The binder, an antibody Fv, covered a patch of short helices, strand and loops on a DUF5615 domain-containing protein from Bryobacterales. This surface combined a group of arginines with a histidine, a tyrosine and a stretch of exposed loop backbone. All structures and effects described here came from computation, and none was measured experimentally.

Target sequence: MLTLLDENLPHSLRRLLKGHDVRTAAYQGWAGLTNGALLKAAEDAGFEVIVTADRGIRYQQNRRNSRVALIVLSDNDESVITSNADAILAAMRMAQPGAIVWVDLTE

Starting heavy and light chains: VH: DVQLQESGPGLVKPSQSLSLTCTVTGYSITSVSSFNWIRQFPGNKLEWMGYINNLGITNYNPSLKSRISITRDTSKNQFFLQLNSVTTEDTATYYCAIFNEDDFYWGQGTLVTVSA VL: DIVLTQSPTIMSVSPGEKVTLTCSASSSVNSDLFYWYQQKPGSSPKVWIYSTSNLASGVPARFSGSGSGTSYSLTISSMEAEDAASYFCLQHSKNRYTFGGGTKLELK

Folding the sequences together gives this model.
């Protein structure tokens, strides 16, 4: 799936999410976009999934019409995220278009 | 193989416009990337000028924003630089480049001299 | 814009010596978006180290990169003649690319 990492996520996660085309907000020129603007930009660019640690993204009104799935991580620490890459991959496999999937990351 | 080739006039007079073409082979300009213009002055200083992305959205260096235009033609797989109102300070080697999370492709560069 | 400062402008090093090139930023840089480029005369710049510490394909293992925040470095464990080149740092943390002024590395 064409997948967007939010700017606060470690770019090393790209290599751990095997089988997906993983891009980063920074390389799209989307650094500093708020949650609603990020969702709109990602949808317009054809992204299928956003991975983020920002819980606020789930409250965006444009979500009702979006087919972009949201994978919301409980932690943005690099070591925690990379230690839990399998949980993130599992969430991506389960996500339906437009779904919100919470991933509770533990060390 | 990915190749980028800059083309355009090597000599431009002051107050005129500088126009360059980047011709891309082996890589689609509709692929998720930025399509950049970078210049290198005498004395080797590098300056990023701006890009157009795969969606046609532009991002310019603020120092050039009033003079620069970057456009593309997806049917020819080309992107273009226009720099207006040039002075001798715009004399440089101009590079086109493609950047994404994995790839950093550069052209060979073309020298543009601004001289009366 | 984030200003990258490289000093000195020219560095002369004997074969086999350890080399450390530095780049300092005017404000914090995302280390995932920090790079070193190598350029030899007559050639375009080549990415040498990406995301602070990852060697580009074909780069000799004697090179390494490190840093975070406002302070970054490129190290050559033992200087070789082929390492003589100009080295530039680059970052794009805030949607804009900025280059350092470069350091010309010469063989003594």
């Amino acid at each position: 799936m064409l997948t967007l990492l939010d700017e606060n996520l470690p770019h090393s996660l790209r290599r751990l999410l095997k089988g997906h085309d993983v891009r980063t907000a920074a390389y799209q020129g989307w650094a500093g976009l708020t949650n609603g603007a990020l969702l709109k930009a990602a949808e317009d660019a054809g992204f299928e999934v956003i991975v983020t640690a920002d819980r606020g993204i789930r409250y965006q009104q444009n979500r009702r019409n979006s087919r972009v799935a949201l994978i919301v991580l409980s932690d943005n620490d690099e070591s925690v995220i990379t230690s839990n890459a399998d949980a993130i991959l599992a969430a991506m496999r389960m996500a339906q278009p437009g779904a919100i999937v919470w991933v509770d990351l533990t060390e | 193989d990915v190749q980028l080739q800059e083309s355009g006039p090597g000599l431009v007079k002051p107050s005129q416009s500088l126009s360059l073409t980047c011709t891309v082979t082996g890589y689609s300009i509709t692929s998720v990337s930025s399509f950049n213009w970078i210049r290198q002055f005498p004395g080797n200083k590098l300056e990023w000028m701006g890009y157009i992305n795969n969606l046609g959205i532009t991002n310019y260096n603020p120092s050039l924003k009033s003079r620069i235009s970057i456009t593309r033609d997806t049917s020819k797989n080309q992107f273009f630089l226009q720099l207006n109102s040039v002075t001798t300070e715009d004399t440089a080697t101009y590079y086109c480049a493609i950047f994404n999370e994995d790839d950093f492709y550069w052209g060979q560069g073309t020298l543009v001299t601004v001289s009366a | 814009d984030i200003v990258l400062t490289q000093s000195p402008t020219i560095m002369s090093v004997s074969p086999g010596e350890k080399v450390t090139l530095t780049c300092s930023a005017s404000s914090s840089v995302n280390s995932d978006l920090f790079y070193w480029y190598q350029q030899k005369p007559g050639s375009s710049p080549k990415v040498w180290i990406y995301s602070t510490s990852n060697l580009a394909s074909g780069v000799p293992a004697r090179f390494s990169g490190s840093g975070s925040g406002t302070s970054y470095s490129l190290t050559i464990s033992s200087m070789e003649a082929e390492d003589a080149a100009s080295y530039f740092c680059l970052q794009h943390s805030k949607n804009r690319y900025t280059f350092g002024g470069g350091t010309k590395l010469e063989l003594k």

Residues were numbered sequentially along each chain, without an antibody numbering scheme. In the starting model, heavy V32, E101 and D102 faced the target's arginines, heavy L55 rested on target A45, and light Y50 hydrogen-bonded to target R15. Light D32, L33, Y35 and H92 gathered around target H11 and Y27, while light N95 met the target loop from G29 to A31. Each substitution was made in the current lead, initially the starting design, and compared with it.

In round 1, for N to I at position 95 of the light chain, the model expected binding to fall sharply. N95, in CDR-L3, had hydrogen-bonded to the backbone of target G29, W30 and A31 and packed against G29 and A31. With isoleucine, the binder could not be placed reliably on the target. Exposed backbone offers polar groups that an amide can pair with and a hydrocarbon cannot, which probably accounted for the loss.

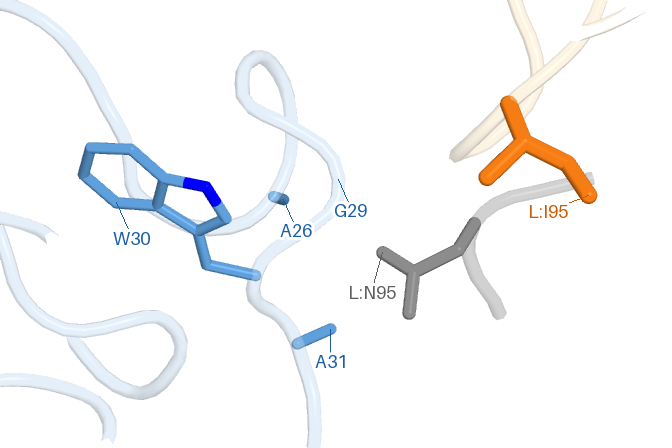
Light N to I at position 95 beside target A26, G29, W30 and A31, with the old side chain in gray, the new one in orange and target residues in blue. Only one of the repeated predictions is pictured each time, with dashes for its possible hydrogen bonds; some don't hold up in repeat predictions, and the text doesn't count them.

Carrying N to L at position 95 of the light chain, the round 2 complex appeared less stable than the current lead. Leucine kept only the packing against G29, and the binder shifted. Heavy V32 reached target F47 and heavy E101 gained contacts with T24, but E101 lost its R23 salt bridge and Q28 hydrogen bond, and light D32 lost its bond to the H11 backbone. Leucine is close to asparagine in shape, so the polar amide seemed to be what held this loop.

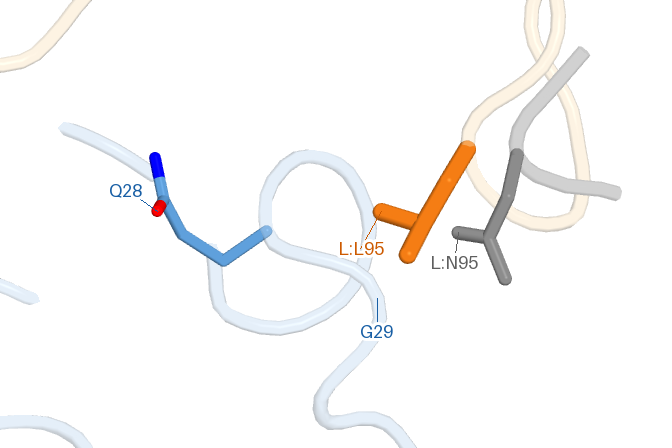
Light N to L at position 95 near target Q28 and G29, with the old binder laid onto the new pose.

Round 3 tested E to L at position 101 of the heavy chain, which gave what was probably a much worse binder in the model. E101, in CDR-H3, had formed a salt bridge with target R23, hydrogen-bonded to Q28 and the T24 backbone, and packed against R14, R23 and Y27. No dependable complex emerged for the variant. Leucine could offer packing, but neither the charge nor the hydrogen bond acceptors that this basic, polar site appeared to need.

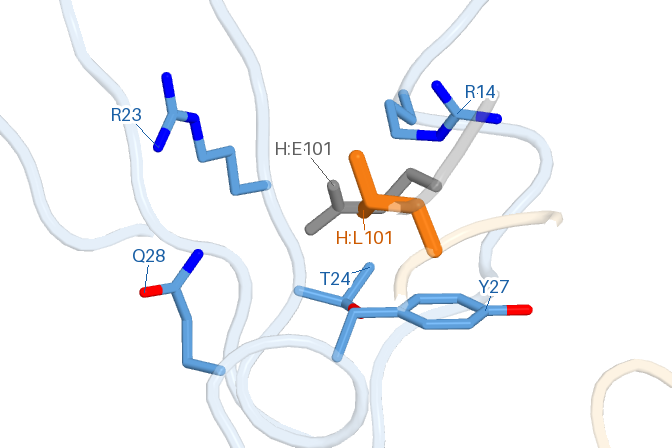
Heavy E to L at position 101 among target R14, R23, T24, Y27 and Q28.

With N to H at position 100 of the heavy chain, in round 4, the binder was predicted to hold the target far less tightly. N100 had only grazed target R23 and Y27, yet the histidine variant had no well-defined binding mode. Such slight contacts did not explain the result. The larger ring may have disturbed CDR-H3 immediately beside E101.

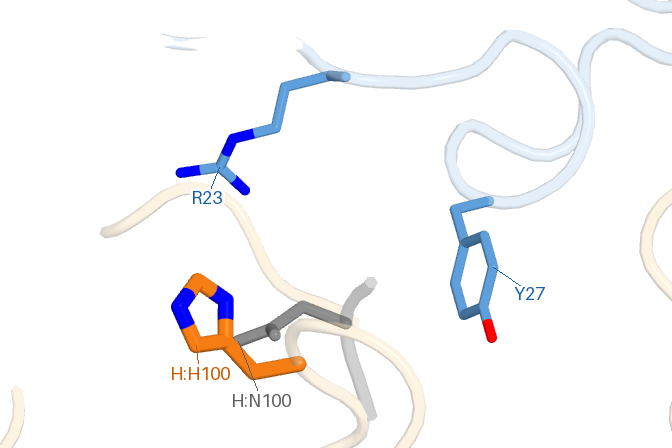
Heavy N to H at position 100 near target R23 and Y27, with the variant laid onto the earlier pose.

In round 5, V to D at position 32 of the heavy chain was a large predicted loss for binding. V32, in CDR-H1, had packed against target R23 and hydrogen-bonded to it through its own backbone. Although aspartate might seem a natural partner for arginine, the variant's placement was uncertain. This position probably needed nonpolar contact, and target D21 nearby may also have disfavored a negative charge.

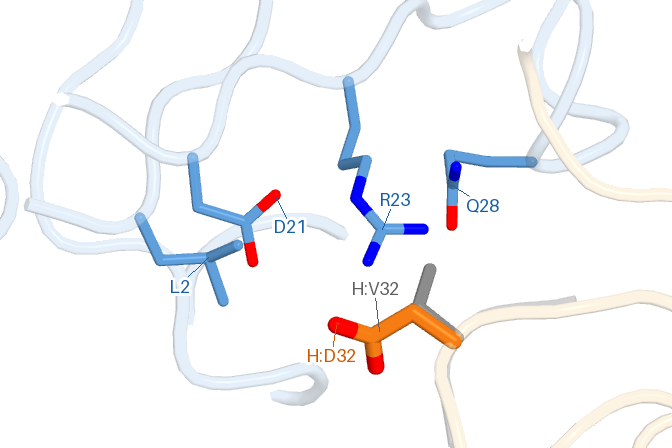
Heavy V to D at position 32 near target L2, D21, R23 and Q28, with the variant laid onto the earlier pose.

According to the structural model, Y to P at position 51 of the heavy chain greatly decreased binding in round 6. Y51, in CDR-H2, had made only marginal contact with target Q28 and G29, too little to explain why the variant failed to dock convincingly. Proline removes a backbone hydrogen bond donor and restricts the chain, so the cost may have arisen in the antibody's own structure.

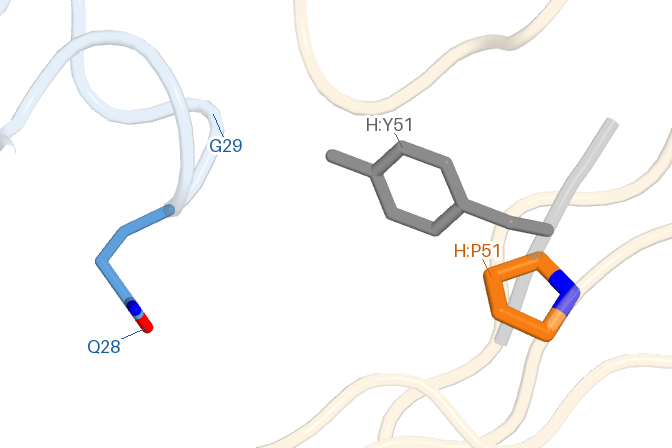
Heavy Y to P at position 51 beside target Q28 and G29.

For E to Q at position 101 of the heavy chain, examined in round 7, binding was expected to drop steeply. Glutamine preserves the length of glutamate and can still form hydrogen bonds, but it cannot make the salt bridge to target R23. Even this conservative substitution left the complex poorly defined, which pointed to the negative charge as the essential feature.

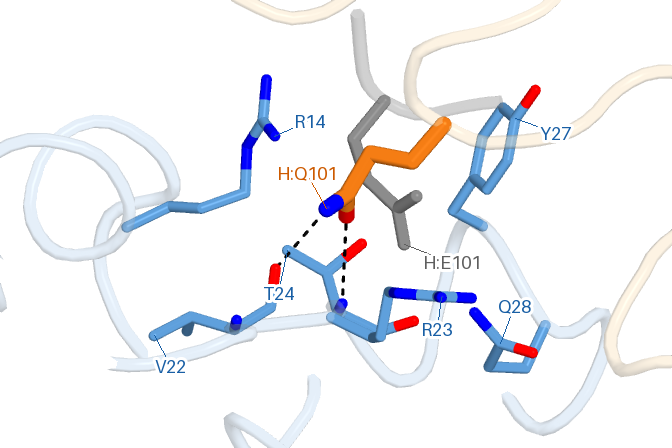
Heavy E to Q at position 101 among target R14, R23, T24, Y27 and Q28.

Carrying V to L at position 32 of the heavy chain, the round 8 complex appeared more stable than the current lead. Leucine retained valine's packing and backbone hydrogen bond with target R23 and added packing against L2 and F47. The longer side chain apparently reached a hydrophobic patch that valine had fallen short of, burying more nonpolar surface. This variant became the current lead.

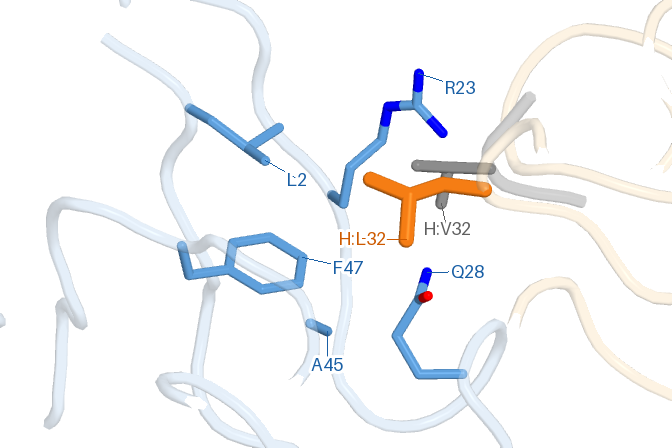
Heavy V to L at position 32 beside target L2, R23, Q28, A45 and F47.

Round 9 introduced L to W at position 32 of the heavy chain, and the prediction was for a worse binder. Tryptophan packed against target R23, Q28, W30 and F47, but gave up L2 and the backbone hydrogen bond to R23. Elsewhere, heavy Y51 gained a hydrogen bond to the G29 backbone, heavy F99 packed on Y27 and heavy E101 gained a bond to T24, while E101 lost Q28 and light L33 lost Y27. The indole seemed too bulky to fit without rearranging its surroundings, and the new contacts did not compensate. Leucine was retained.

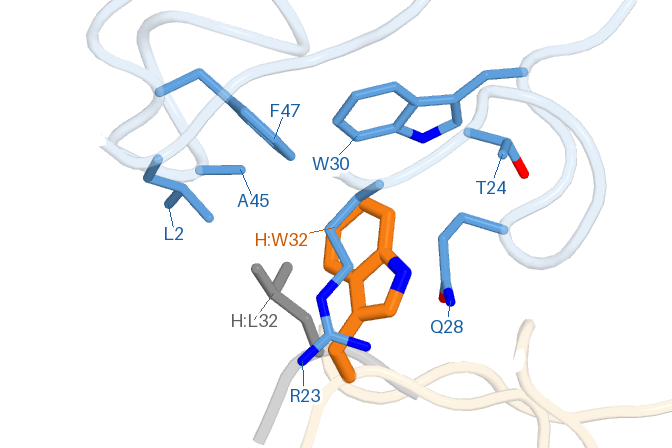
Heavy L to W at position 32 among target L2, R23, Q28, W30 and F47.

With N to D at position 100 of the heavy chain, the round 10 design appeared in the model to bind much less tightly. Aspartate, like asparagine, only brushed target Y27, and the differences lay at its neighbor. Heavy E101 exchanged its R23 salt bridge for one with R14 and gained a hydrogen bond to T24 while losing that to Q28. The substitution may therefore have acted indirectly, by redirecting E101.

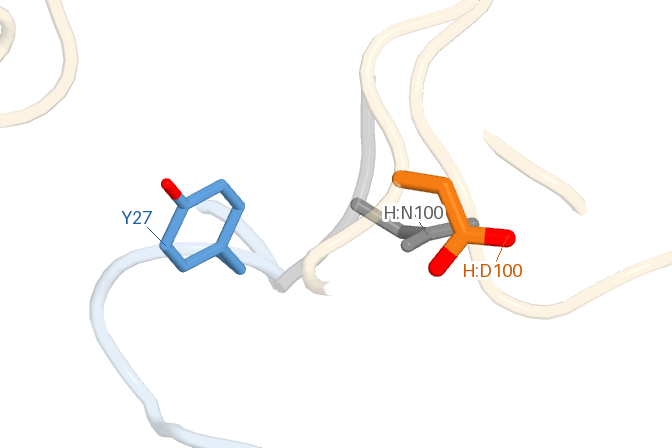
Heavy N to D at position 100 near target Y27.

In round 11, E to W at position 101 of the heavy chain was computed to be a major loss for binding. The glutamate's bonds to target R23, T24 and Q28 gave way to an unreliable model of the complex. Tryptophan can stack against arginine, but here it was evidently no replacement for a carboxylate, consistent with the leucine and glutamine results.

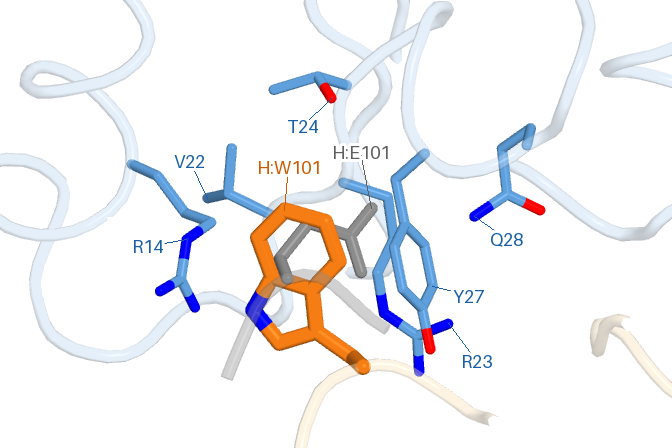
Heavy E to W at position 101 among target R14, R23, T24, Y27 and Q28.

In round 12, the model indicated that D to Y at position 32 of the light chain strongly decreased binding. Light D32, in CDR-L1, had packed against target H11 and hydrogen-bonded to its backbone. With tyrosine, no credible binding arrangement was found. A short carboxylate is well suited to accepting a backbone hydrogen bond at close range, whereas the much larger ring probably could not occupy the same space.

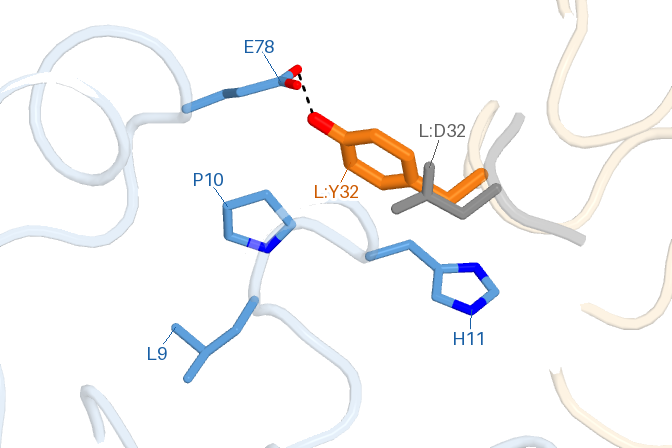
Light D to Y at position 32 near target L9, P10, H11 and E78.

For L to G at position 32 of the heavy chain, in round 13, the model expected a severe fall in binding. Glycine removed the side chain that had packed against target L2, R23 and F47, and the binder's position became uncertain. Its backbone could in principle still bond to R23, suggesting that this bond was insufficient without side-chain packing. Added loop flexibility may also have contributed.

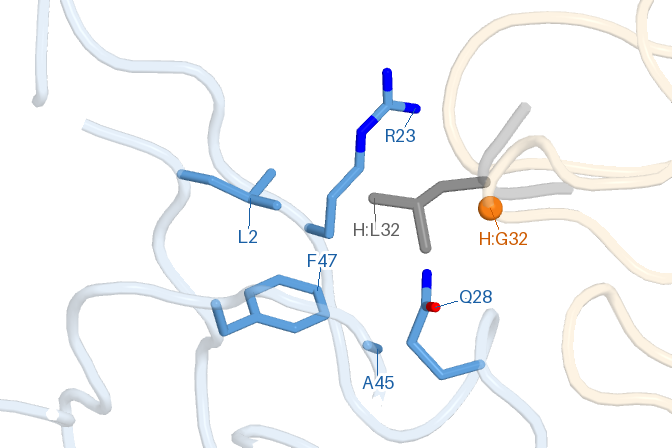
Heavy L to G at position 32 beside target L2, R23, Q28, A45 and F47.

Carrying L to P at position 33 of the light chain, the modelled complex in round 14 appeared far less stable than the current lead. L33 had packed against target H11, A26 and Y27, whereas the proline variant could not be positioned with any certainty. Proline probably lacked the reach to span these residues and may also have distorted CDR-L1 next to light D32.

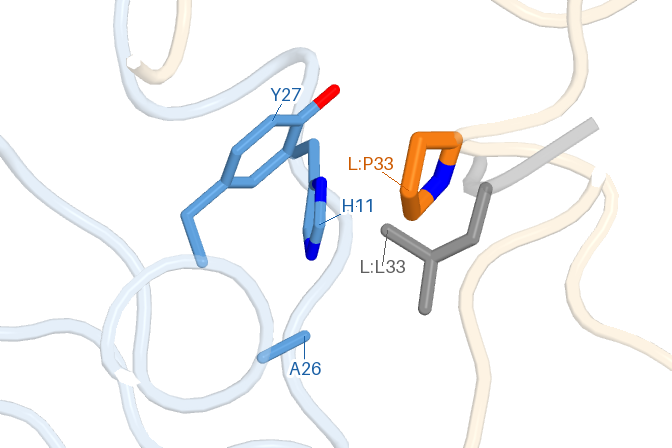
Light L to P at position 33 near target H11, A26 and Y27, with the variant laid onto the earlier pose.

Round 15 made the substitution L to F at position 32 of the heavy chain, yielding a probable better binder by the model's estimate. Phenylalanine kept the same partners as leucine, packing against target L2, R23 and F47 and preserving the backbone hydrogen bond to R23. The contacts alone thus did not explain the gain. A plausible reading was that the flat ring filled the patch more completely while avoiding the rearrangement seen with tryptophan. This variant became the current lead.

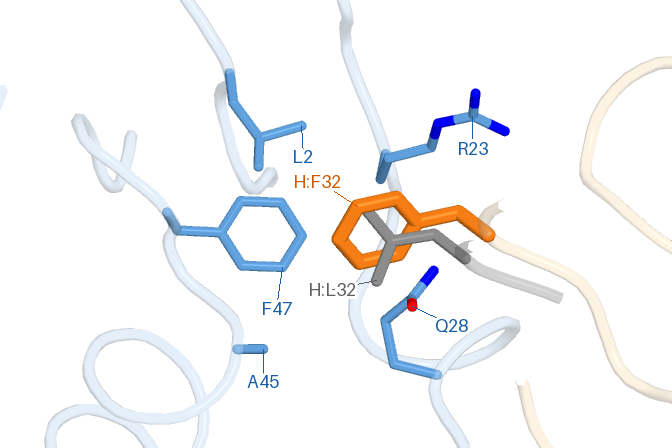
Heavy L to F at position 32 beside target L2, R23, Q28, A45 and F47.

With Y to F at position 97 of the light chain, in round 16, predicted binding was much weaker. Y97, in CDR-L3, had lain only at the fringe of target Y27, yet removing its hydroxyl left no trustworthy complex. The target contacts offered no explanation, although the hydroxyl may have helped organize the antibody's loops.

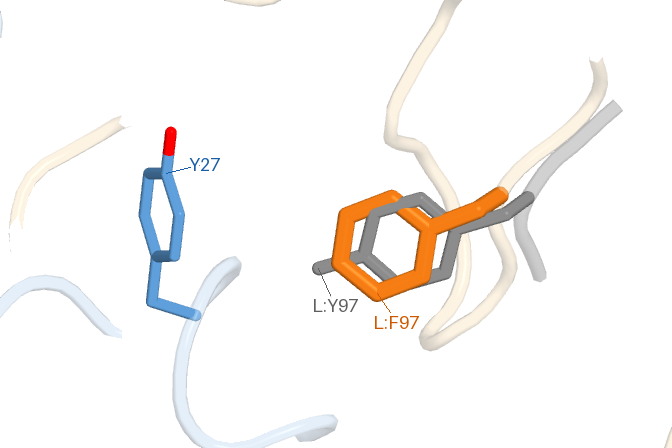
Light Y to F at position 97 near target Y27, with the variant laid onto the earlier pose.

In round 17, N to L at position 100 of the heavy chain was a large loss for predicted binding. The asparagine had again been in scant contact with target R23 and Y27, and the leucine variant did not settle convincingly on the target. Since aromatic, acidic and aliphatic replacements had all fared badly, the neutral amide probably served to shape CDR-H3, though the contacts could not confirm this.

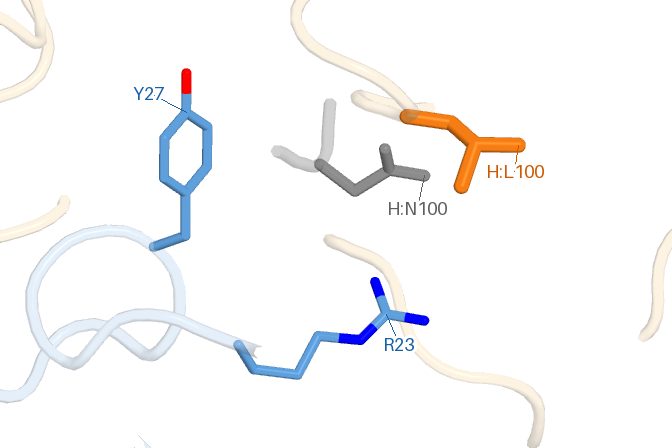
Heavy N to L at position 100 near target R23 and Y27, with the variant laid onto the earlier pose.

According to the model, F to T at position 32 of the heavy chain greatly decreased binding in round 18. Threonine still packed against target R23 but lost L2, F47 and the backbone hydrogen bond, and light N95 lost its bond to the W30 backbone. The side chain appeared too short and polar for the hydrophobic patch, so phenylalanine was retained.

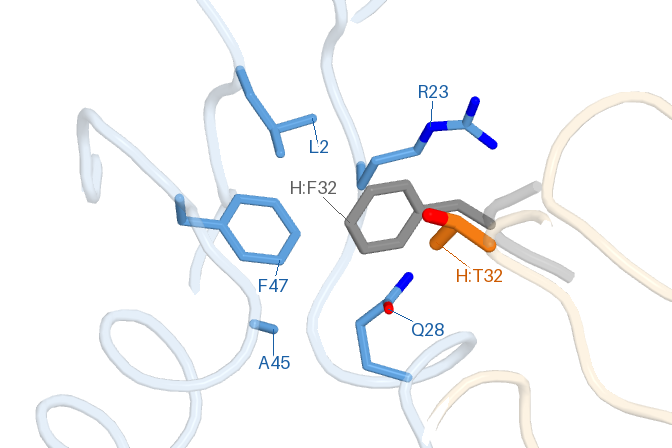
Heavy F to T at position 32 beside target L2, R23, Q28, A45 and F47.

The best design overall was that of round 15. It differed from the start only by V to F at position 32 of the heavy chain, reached by way of leucine, and was predicted to bind far better, with a confidently modelled interface.

Final heavy and light chains: VH: DVQLQESGPGLVKPSQSLSLTCTVTGYSITSFSSFNWIRQFPGNKLEWMGYINNLGITNYNPSLKSRISITRDTSKNQFFLQLNSVTTEDTATYYCAIFNEDDFYWGQGTLVTVSA VL: DIVLTQSPTIMSVSPGEKVTLTCSASSSVNSDLFYWYQQKPGSSPKVWIYSTSNLASGVPARFSGSGSGTSYSLTISSMEAEDAASYFCLQHSKNRYTFGGGTKLELK

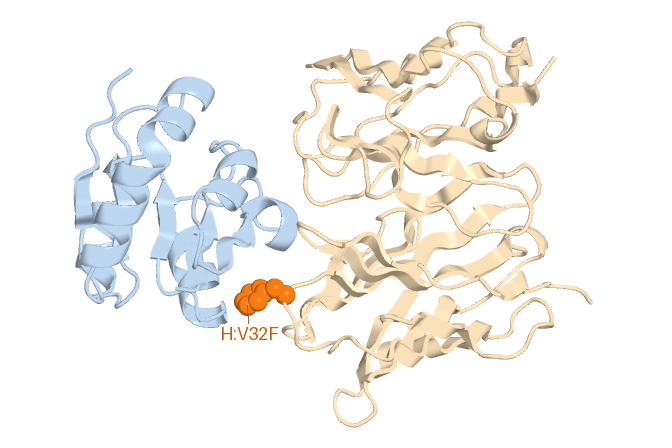
The whole final complex, with the target in pale blue, the binder in pale orange and the side chain that differs from the start as orange spheres.

The predictions favored a large nonpolar side chain at heavy position 32 that reached target L2 and F47 while keeping the backbone bond to R23. Phenylalanine suited it best, followed by leucine, whereas tryptophan seemed too large and glycine, threonine and aspartate fared poorly. They also favored a negative charge at heavy 101 against target R23, an amide at light 95 against the G29 to A31 backbone, a short acid at light 32 beside H11, and leucine at light 33 across H11, A26 and Y27. Heavy D102 paired with target R14 and R15, heavy L55 packed on A45, and light Y35 and H92 engaged Y27 in the final model, but these positions were never varied. The predictions argued against placing hydrophobic side chains at the polar anchors, introducing proline at heavy 51 or light 33, and replacing heavy N100 or light Y97, both of which mattered despite making little contact with the target.